# Minibinder designs against ribonuclease P protein component

The target is the ribonuclease P protein component from Planctomycetota.

Target sequence: MTTYKFSKKSRISSKNDFKAIMDYKLFFRNELMTLYMAPKIRAESRFAVSISSKTAPAAVRNRLKRLAREAFRLSRDEIAGDFDYFIIYSARLSKRADSDINPVRGKKSKMSGGRNNQSASNGIKKITLSEVKRGFVTLAEQGRRRFEKEQNK

Starting binder sequence: DEELSFEELDELFERHVRLTLDAMDAYDNYVESGGAREAFEEFEAAMRRIADSQGTDFDGIDEGDSNEEIADKMRDRLEDLMDDMYFYPPRRPQ

Here is the predicted structure of the unmutated complex.
């Protein structure tokens, strides 16, 4: 047939895993993120993070995703290992990160040859690893306690 | 626009993620159907809902594309959306 190559089955499996987490409806949020969590479906706990391309330029999105991964790594001994975790950064960050608009201080505008006025420093520069980690750990603890309460009923 | 609360913005983003997952289901149905026209139309509609939720349109879809060409391009976009949402087991750093 004309289809000589298809995506691996693993992508389909990942899709089902995301749906299971979101359909479990155990989520909490703060000003930076919404955290979905559910009992893990595979042998090991997993973490995922998403941020819309409309929220920030690619470099900023990559930084925010790295902060979330680092927060997960540094929090491993503080959070329950029997859950999958899915962070979705809040869309409201686009108003702070992109408020200057130009994509990444887009070359198009005044970017700045120098530096754009504040290359996101007004909003996103204030987001630190400590803030992301504390928010994540706090939300993860809320989810764990809610889960345990439901198991004891 | 400026009337959306933070909760509304978060709900809109959550809907976008769910629409993305629903599009994966529609794509799977399209593949399992062997390219049936009705399954293609459902997949295309699901992808268009994603674009509508973002206020954007799809890049690279040309008006003359066949259904198969459109599905391939939309699948590529869908894979990009899903590749940014992959699960990590904890890895030890250096």
């Amino acid at each position: 047939m004309t289809t000589y190559k298809f995506s691996k089955k693993s992508r389909i499996s990942s899709k089902n895993d995301f749906k299971a987490i979101m359909d479990y409806k155990l989520f909490f949020r703060n000003e930076l993120m919404t955290l979905y969590m559910a009992p893990k479906i595979r042998a090991e706990s997993r973490f995922a993070v998403s941020i819309s391309s409309k929220t920030a330029p690619a470099a900023v999105r990559n930084r925010l995703k790295r902060l979330a991964r680092e927060a997960f790594r540094l929090s491993r001994d503080e959070i329950a290992g029997d859950f999958d975790y899915f962070i979705i950064y809040s869309a409201r960050l686009s108003k702070r990160a992109d408020s200057d608009i130009n994509p990444v201080r887009g070359k198009k505008s005044k970017m700045s040859g120098g530096r754009n006025n504040q290359s996101a420093s007004n909003g996103i520069k204030k987001i630190t690893l400590s803030e992301v980690k504390r928010g994540f750990v706090t939300l993860a603890e809320q989810g764990r306690r809610r889960f345990e309460k439901e198991q004891n009923k | 626009d400026e009337e959306l609360s933070f909760e509304e913005l978060d709900e809109l983003f959550e809907r976008h993620v769910r629409l993305t997952l629903d599009a994966m289901d529609a794509y799977d149905n399209y593949v399992e159907s062997g390219g049936a026209r009705e399954a293609f139309e459902e997949f295309e509609a699901a992808m268009r809902r994603i674009a509508d939720s973002q206020g954007t349109d799809f890049d690279g879809i040309d008006e003359g594309d066949s259904n198969e060409e459109i599905a391939d391009k939309m699948r590529d976009r869908l894979e990009d959306l899903m590749d940014d949402m992959y699960f990590y087991p904890p890895r030890r750093p250096q």

All structures and binding effects described here come from prediction, not from measurement.

## Design 1: F6->D, G55->Q, P90->E

In the starting binder, F6 rests against target R92 and P90 against target F72 and R76, while G55 has no stable partner. The calculation disfavors the three edits, and the start remains the working design. No reliable binding mode emerges, so the cause cannot be traced to one position.

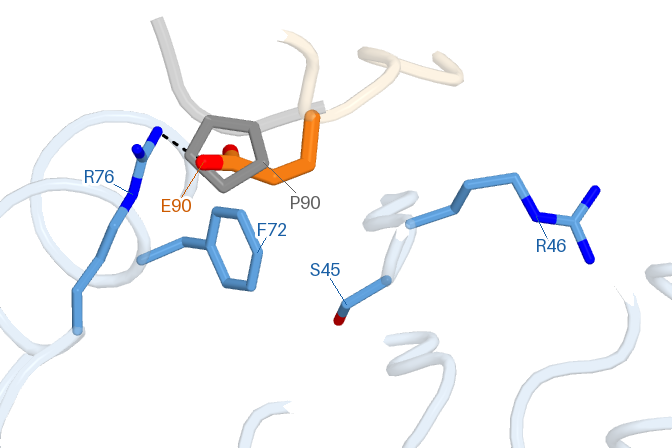
P90->E near target R46, F72 and R76; in close-ups the old side chain is gray, the new one orange and target residues blue. These views use one predicted model apiece and draw its polar contacts as dashes; some don't hold up in repeat predictions, and the text doesn't count them.

## Design 2: F6->H, L21->N, E79->T

Binder F6 touches target R92, L21 lies against target K15, F18 and K19, and E79 makes no lasting contact. This design is disfavored and set aside. Its placement is uncertain, but a polar asparagine may cover the phenyl ring and lysine stems less well than leucine.

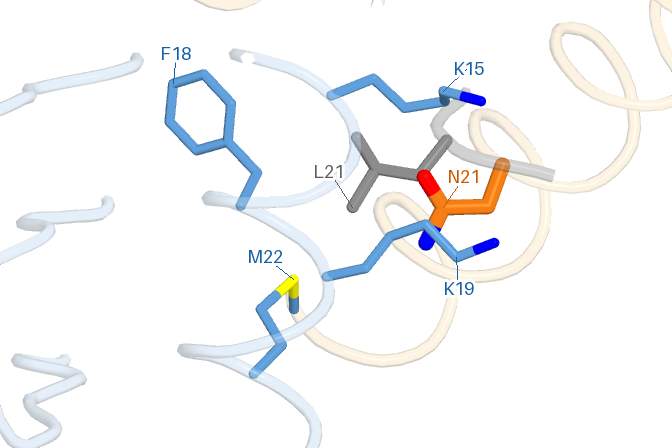
L21->N, overlaid on the earlier pose, with target K15, F18 and K19.

## Design 3: D28->N, M85->I, P89->H

Binder D28 contacts target I12 and forms a salt bridge with K15. M85 meets target F18 and F86, and P89 grazes target S45. The calculation disfavors these edits, which are dropped, and finds no dependable pose. Losing a charge pair or replacing flexible methionine with a branched residue could each contribute.

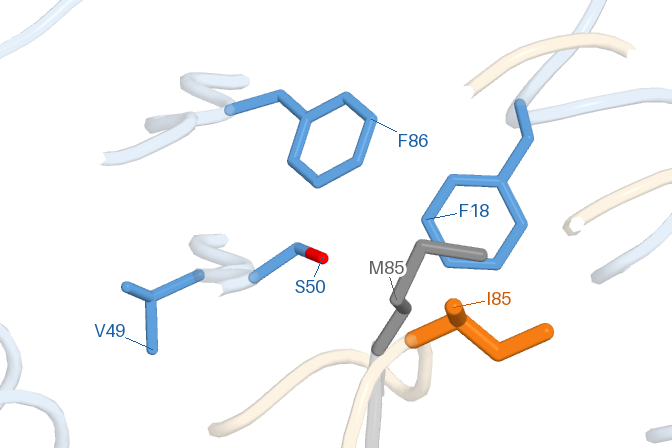
M85->I with target F18, V49, S50 and F86.

## Design 4: D28->E, Y88->A, P89->G

Binder D28 pairs with target K15, and P89 brushes target S45. Y88 makes a backbone hydrogen bond with target F47, lies against it, and both touches and hydrogen-bonds to R69. The combination is favored by the calculation and becomes the working design.

The binder shifts: E28 meets target S13, G89 has no steady partner, and A88 keeps only the backbone bond. Binder F6 gains target A91 and K95. The contacts do not readily explain the gain, though the tyrosine ring appears dispensable here.

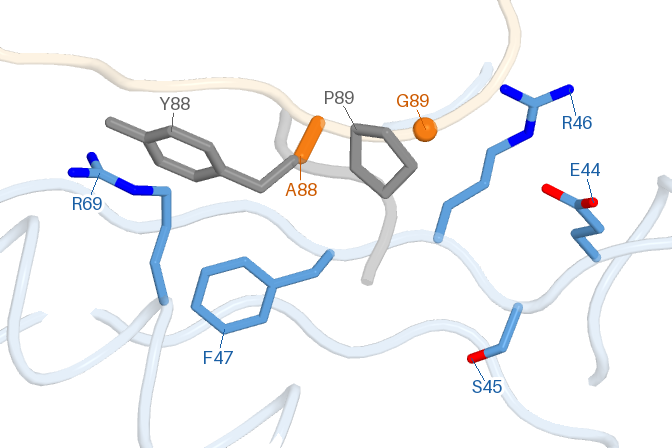
Y88->A and P89->G with target S45, R46, F47 and R69.

## Design 5: F6->D, L12->M, F13->A

In the binder's first helix, F6 lies against target A91, R92 and K95, F13 covers target S50, I51, S52 and I88, and L12 has no stable contact. The calculation strongly favors this design, and all three edits carry forward.

D6 forms salt bridges with target R92 and K95, A13 touches target S90, and M12 stays unengaged. The pose shifts, bringing binder L9 against target R92 and K95. An acid plausibly suits this basic patch, and alanine may let the helix settle differently. F6->D also appears in disfavored design 1, so any benefit depends on the accompanying edits.

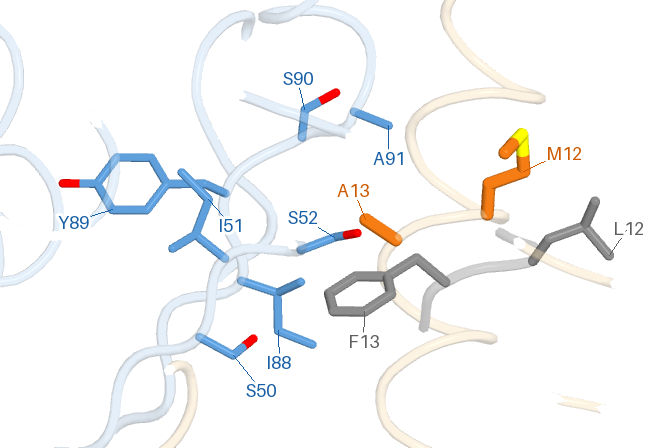
F13->A and L12->M with target S50, I51, S52, I88 and S90.

## Design 6: L9->F, D25->Q, Q54->N

Binder L9 contacts target A91, R92 and K95, D25 pairs with target K15 and K19, and Q54 hydrogen-bonds to target S53 and K54. The calculation is essentially indifferent, and design 5 stays the working design.

F9 keeps the leucine's partners, Q25 touches target K15 but loses both salt bridges, and N54 only skims its neighbors. A new salt bridge between binder D10 and target R29 may offset the losses.

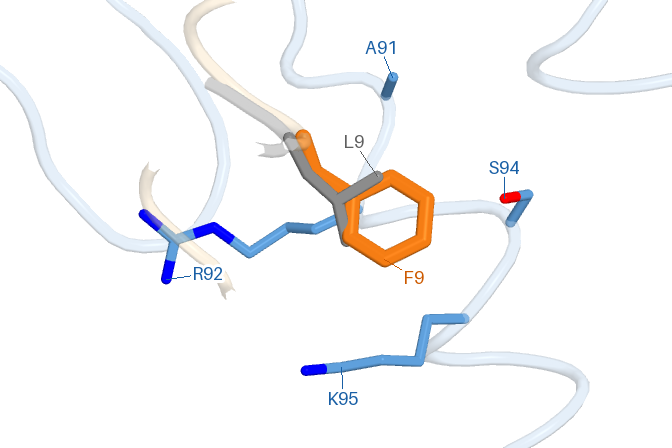
L9->F with target A91, R92 and K95.

## Design 7: L21->S, M82->W, D83->E

Binder L21 covers target K15, F18 and K19. In the third helix, M82 touches target R11, while D83 pairs with R11 and makes a backbone hydrogen bond to target K65. These edits are strongly disfavored and discarded. The complex is not predicted with confidence; serine may leave the leucine's patch bare, or tryptophan may crowd the interface.

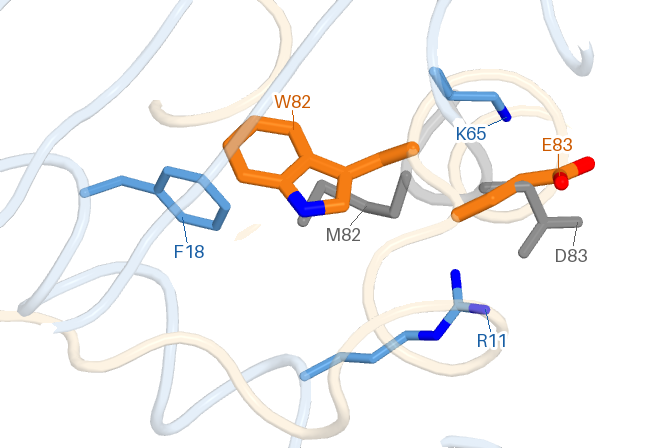
M82->W and D83->E, overlaid on the earlier pose, with target R11, F18 and K65.

## Design 8: Y27->K, M85->R, Q94->W

Binder Y27 grazes target I12, M85 sits on target F18 and S50, and Q94 has no steady partner. The calculation disfavors the set by a wide margin, leaving the working design unchanged. No trustworthy pose results. Two added positive charges probably suit this basic surface poorly, especially where one replaces a nonpolar contact.

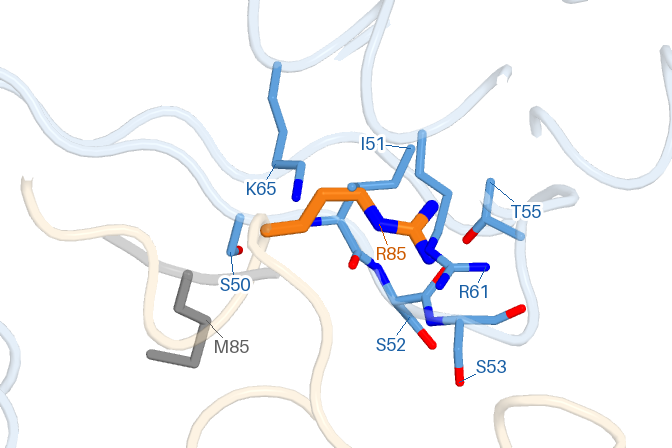
M85->R, overlaid on the earlier pose, with target S50, R61 and K65.

## Design 9: D10->A, M24->F, D83->L

Binder D10 touches target R29, hydrogen-bonds to S90 and pairs with R92. M24 contacts target R11, I12 and K15, and D83 pairs with target R11. The result is heavily disfavored and is not kept.

In a shifted pose, A10 retains only target R29, L83 keeps its backbone bond to target K65, and F24 meets target F6, I12 and K15. Losing two salt bridges to arginines likely outweighs the new aromatic contact.

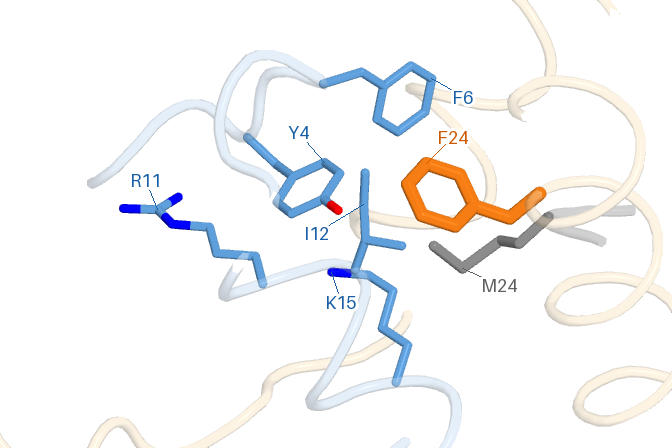
M24->F with target F6, R11, I12 and K15.

## Design 10: L21->E, E79->D, Y86->L

Binder L21 lies on target K15, F18 and K19, and E79 skims target F6, S7, K8 and R11. Y86, in the binder's strand, pairs its backbone with target V49 and touches V49 and K65. The calculation strongly disfavors the design, so design 5 stands.

The binder docks differently: E21 hydrogen-bonds to target S90 and the A91 backbone, D79 meets target K25, and L86 meets target M22. As with asparagine and serine, a polar residue at binder position 21 may fail to anchor the helix.

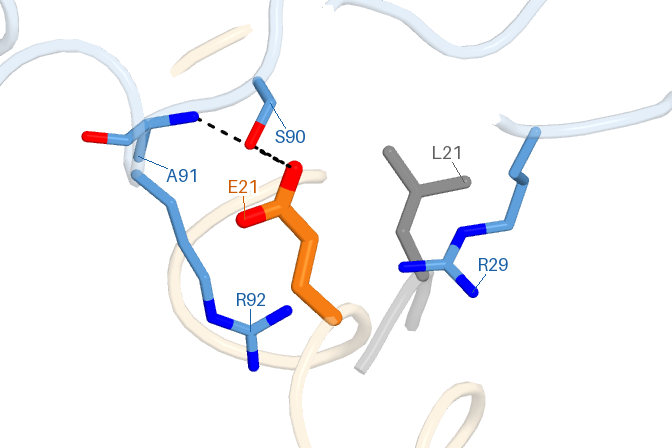
L21->E with target S90, A91 and R92, the old binder overlaid on the new pose.

## Design 11: E28->Q, Q54->Y, D84->L

Binder E28 touches target I12 and pairs with K15, and Q54 hydrogen-bonds to target S53 and K54. D84 bonds through its backbone to target I51 and forms salt bridges with R61 and K65. Strongly disfavored by the calculation, these edits are abandoned. The binding mode is unresolved, but removing two acids that face basic residues is a plausible cause.

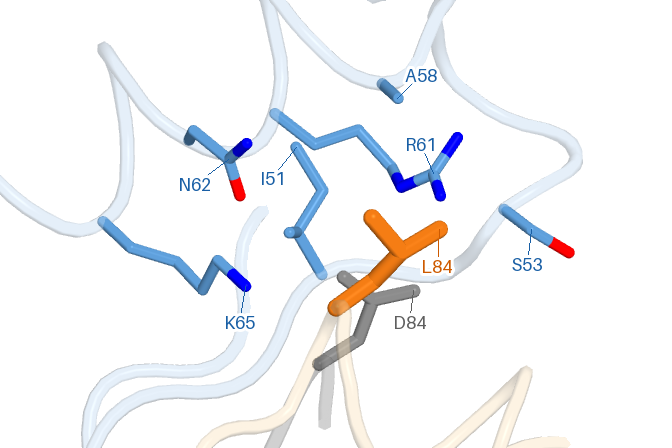
D84->L, overlaid on the earlier pose, with target I51, R61 and K65.

## Design 12: E28->Y, M85->W, F87->Y

Binder E28 pairs with target K15, and M85 touches target F18 and S50. F87 nestles among target D17, F18, I21, R46, F47 and A48. This design is sharply disfavored and goes no further. No credible pose is found; the larger strand residues may not fit around target F18, and a charge pair is also sacrificed.

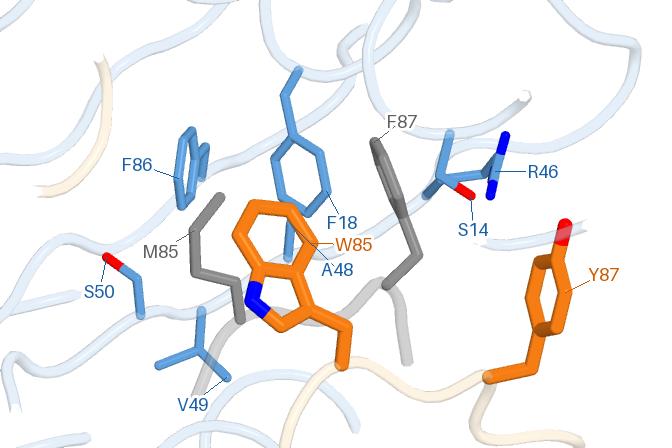
F87->Y and M85->W, overlaid on the earlier pose, with target F18, R46, A48 and S50.

## Design 13: Y86->E, P90->E, R92->S

Binder Y86 contacts target V49 and K65, P90 grazes target E44, and the binder's R92 has no stable partner. The calculation favors this set, making it the working design.

E86 preserves the backbone pairing with target V49 and adds salt bridges to K65 and R69. E90 hydrogen-bonds to target S14 and pairs with R46, while S92 stays free. Better charge complementarity is the likely reason, although no edit is isolated and P90->E also belongs to disfavored design 1.

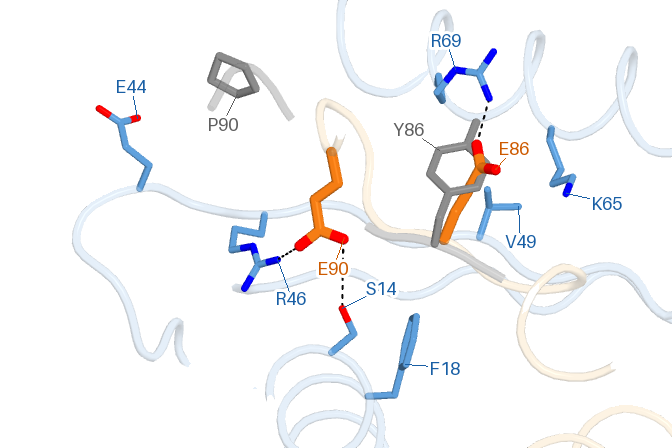
Y86->E and P90->E with target S14, R46, V49, K65 and R69.

## Design 14: E7->F, F87->L, E90->G

Binder E7 brushes target R29, F87 fills the pocket beside target F18, and E90 engages target S14 and R46. The edits are disfavored, and design 13 is retained.

F7 remains peripheral, L87 loses target I21 and F47, and G90 makes only a backbone bond to target S45. A less filled pocket and a lost salt bridge could both matter.

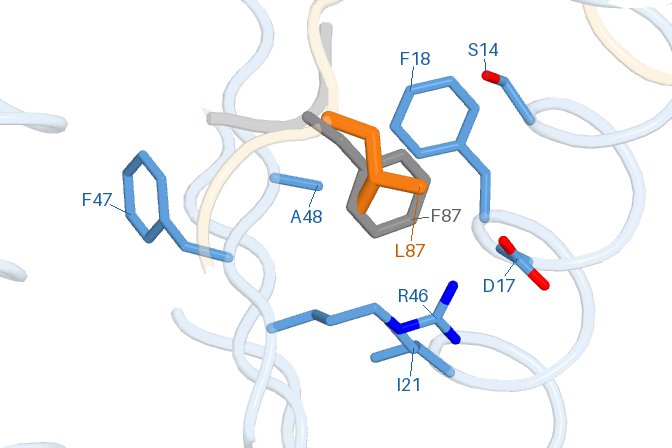
F87->L with target D17, F18, I21, R46, F47 and A48.

## Design 15: E14->D, D25->N, E28->D

Binder E14 pairs with target R29, hydrogen-bonds to T34 and touches Y36. D25 pairs with target K15 and K19, and E28 with K15. The calculation strongly disfavors these conservative edits, and they are not adopted.

D14 keeps the R29 bridge and hydrogen-bonds to target Y36, N25 barely reaches target N16 and K19, and D28 touches only target I12. Neutralizing position 25 is tolerated in design 6, so leaving target K15 without either acid may be the greater cost.

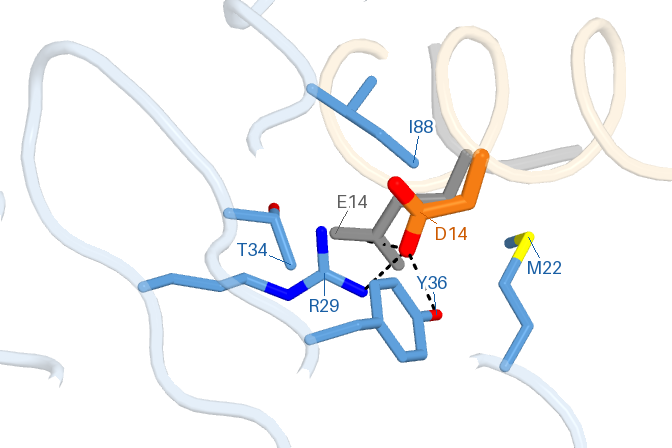
E14->D with target R29, T34 and Y36.

## Final design and what the predictions favor

Design 13 is the best overall, strongly favored over the start and with a confidently predicted interface. It carries F6->D, L12->M, F13->A, D28->E, Y86->E, Y88->A, P89->G, P90->E and R92->S.

Final binder sequence: DEELSDEELDEMAERHVRLTLDAMDAYENYVESGGAREAFEEFEAAMRRIADSQGTDFDGIDEGDSNEEIADKMRDRLEDLMDDMEFAGERSPQ

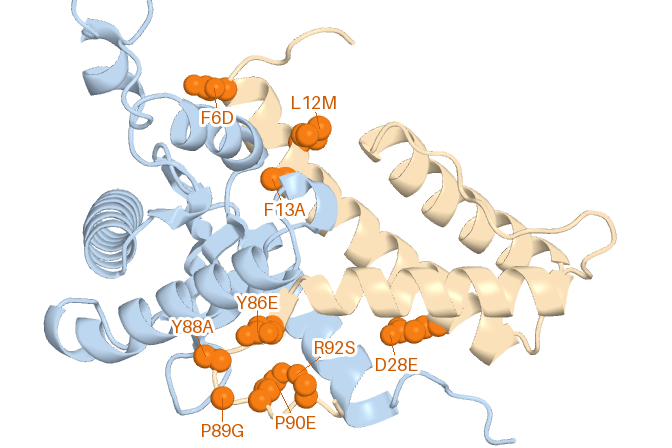
The final complex, with the target pale blue, the binder pale orange and side chains that differ from the start as orange spheres.

The predictions favor a nonpolar core ringed by acids, though every inference rests on grouped edits. Binder L21, M85 and F87 surround target F18, and V17 covers target M22, F86 and I88. Binder residues 84, 86 and 88 pair their backbones with target I51, V49 and F47. Alanine suffices at binder positions 13 and 88.

Around that core, the favored design sets binder D6 and D10 against target R92, E14 against R29, D25 and E28 against K15, D83 against R11, E86 against K65 and R69, and E90 against R46. The predictions argue against polar residues at binder position 21, replacing M85 or F87, adding positive charge, and stripping several acids at once.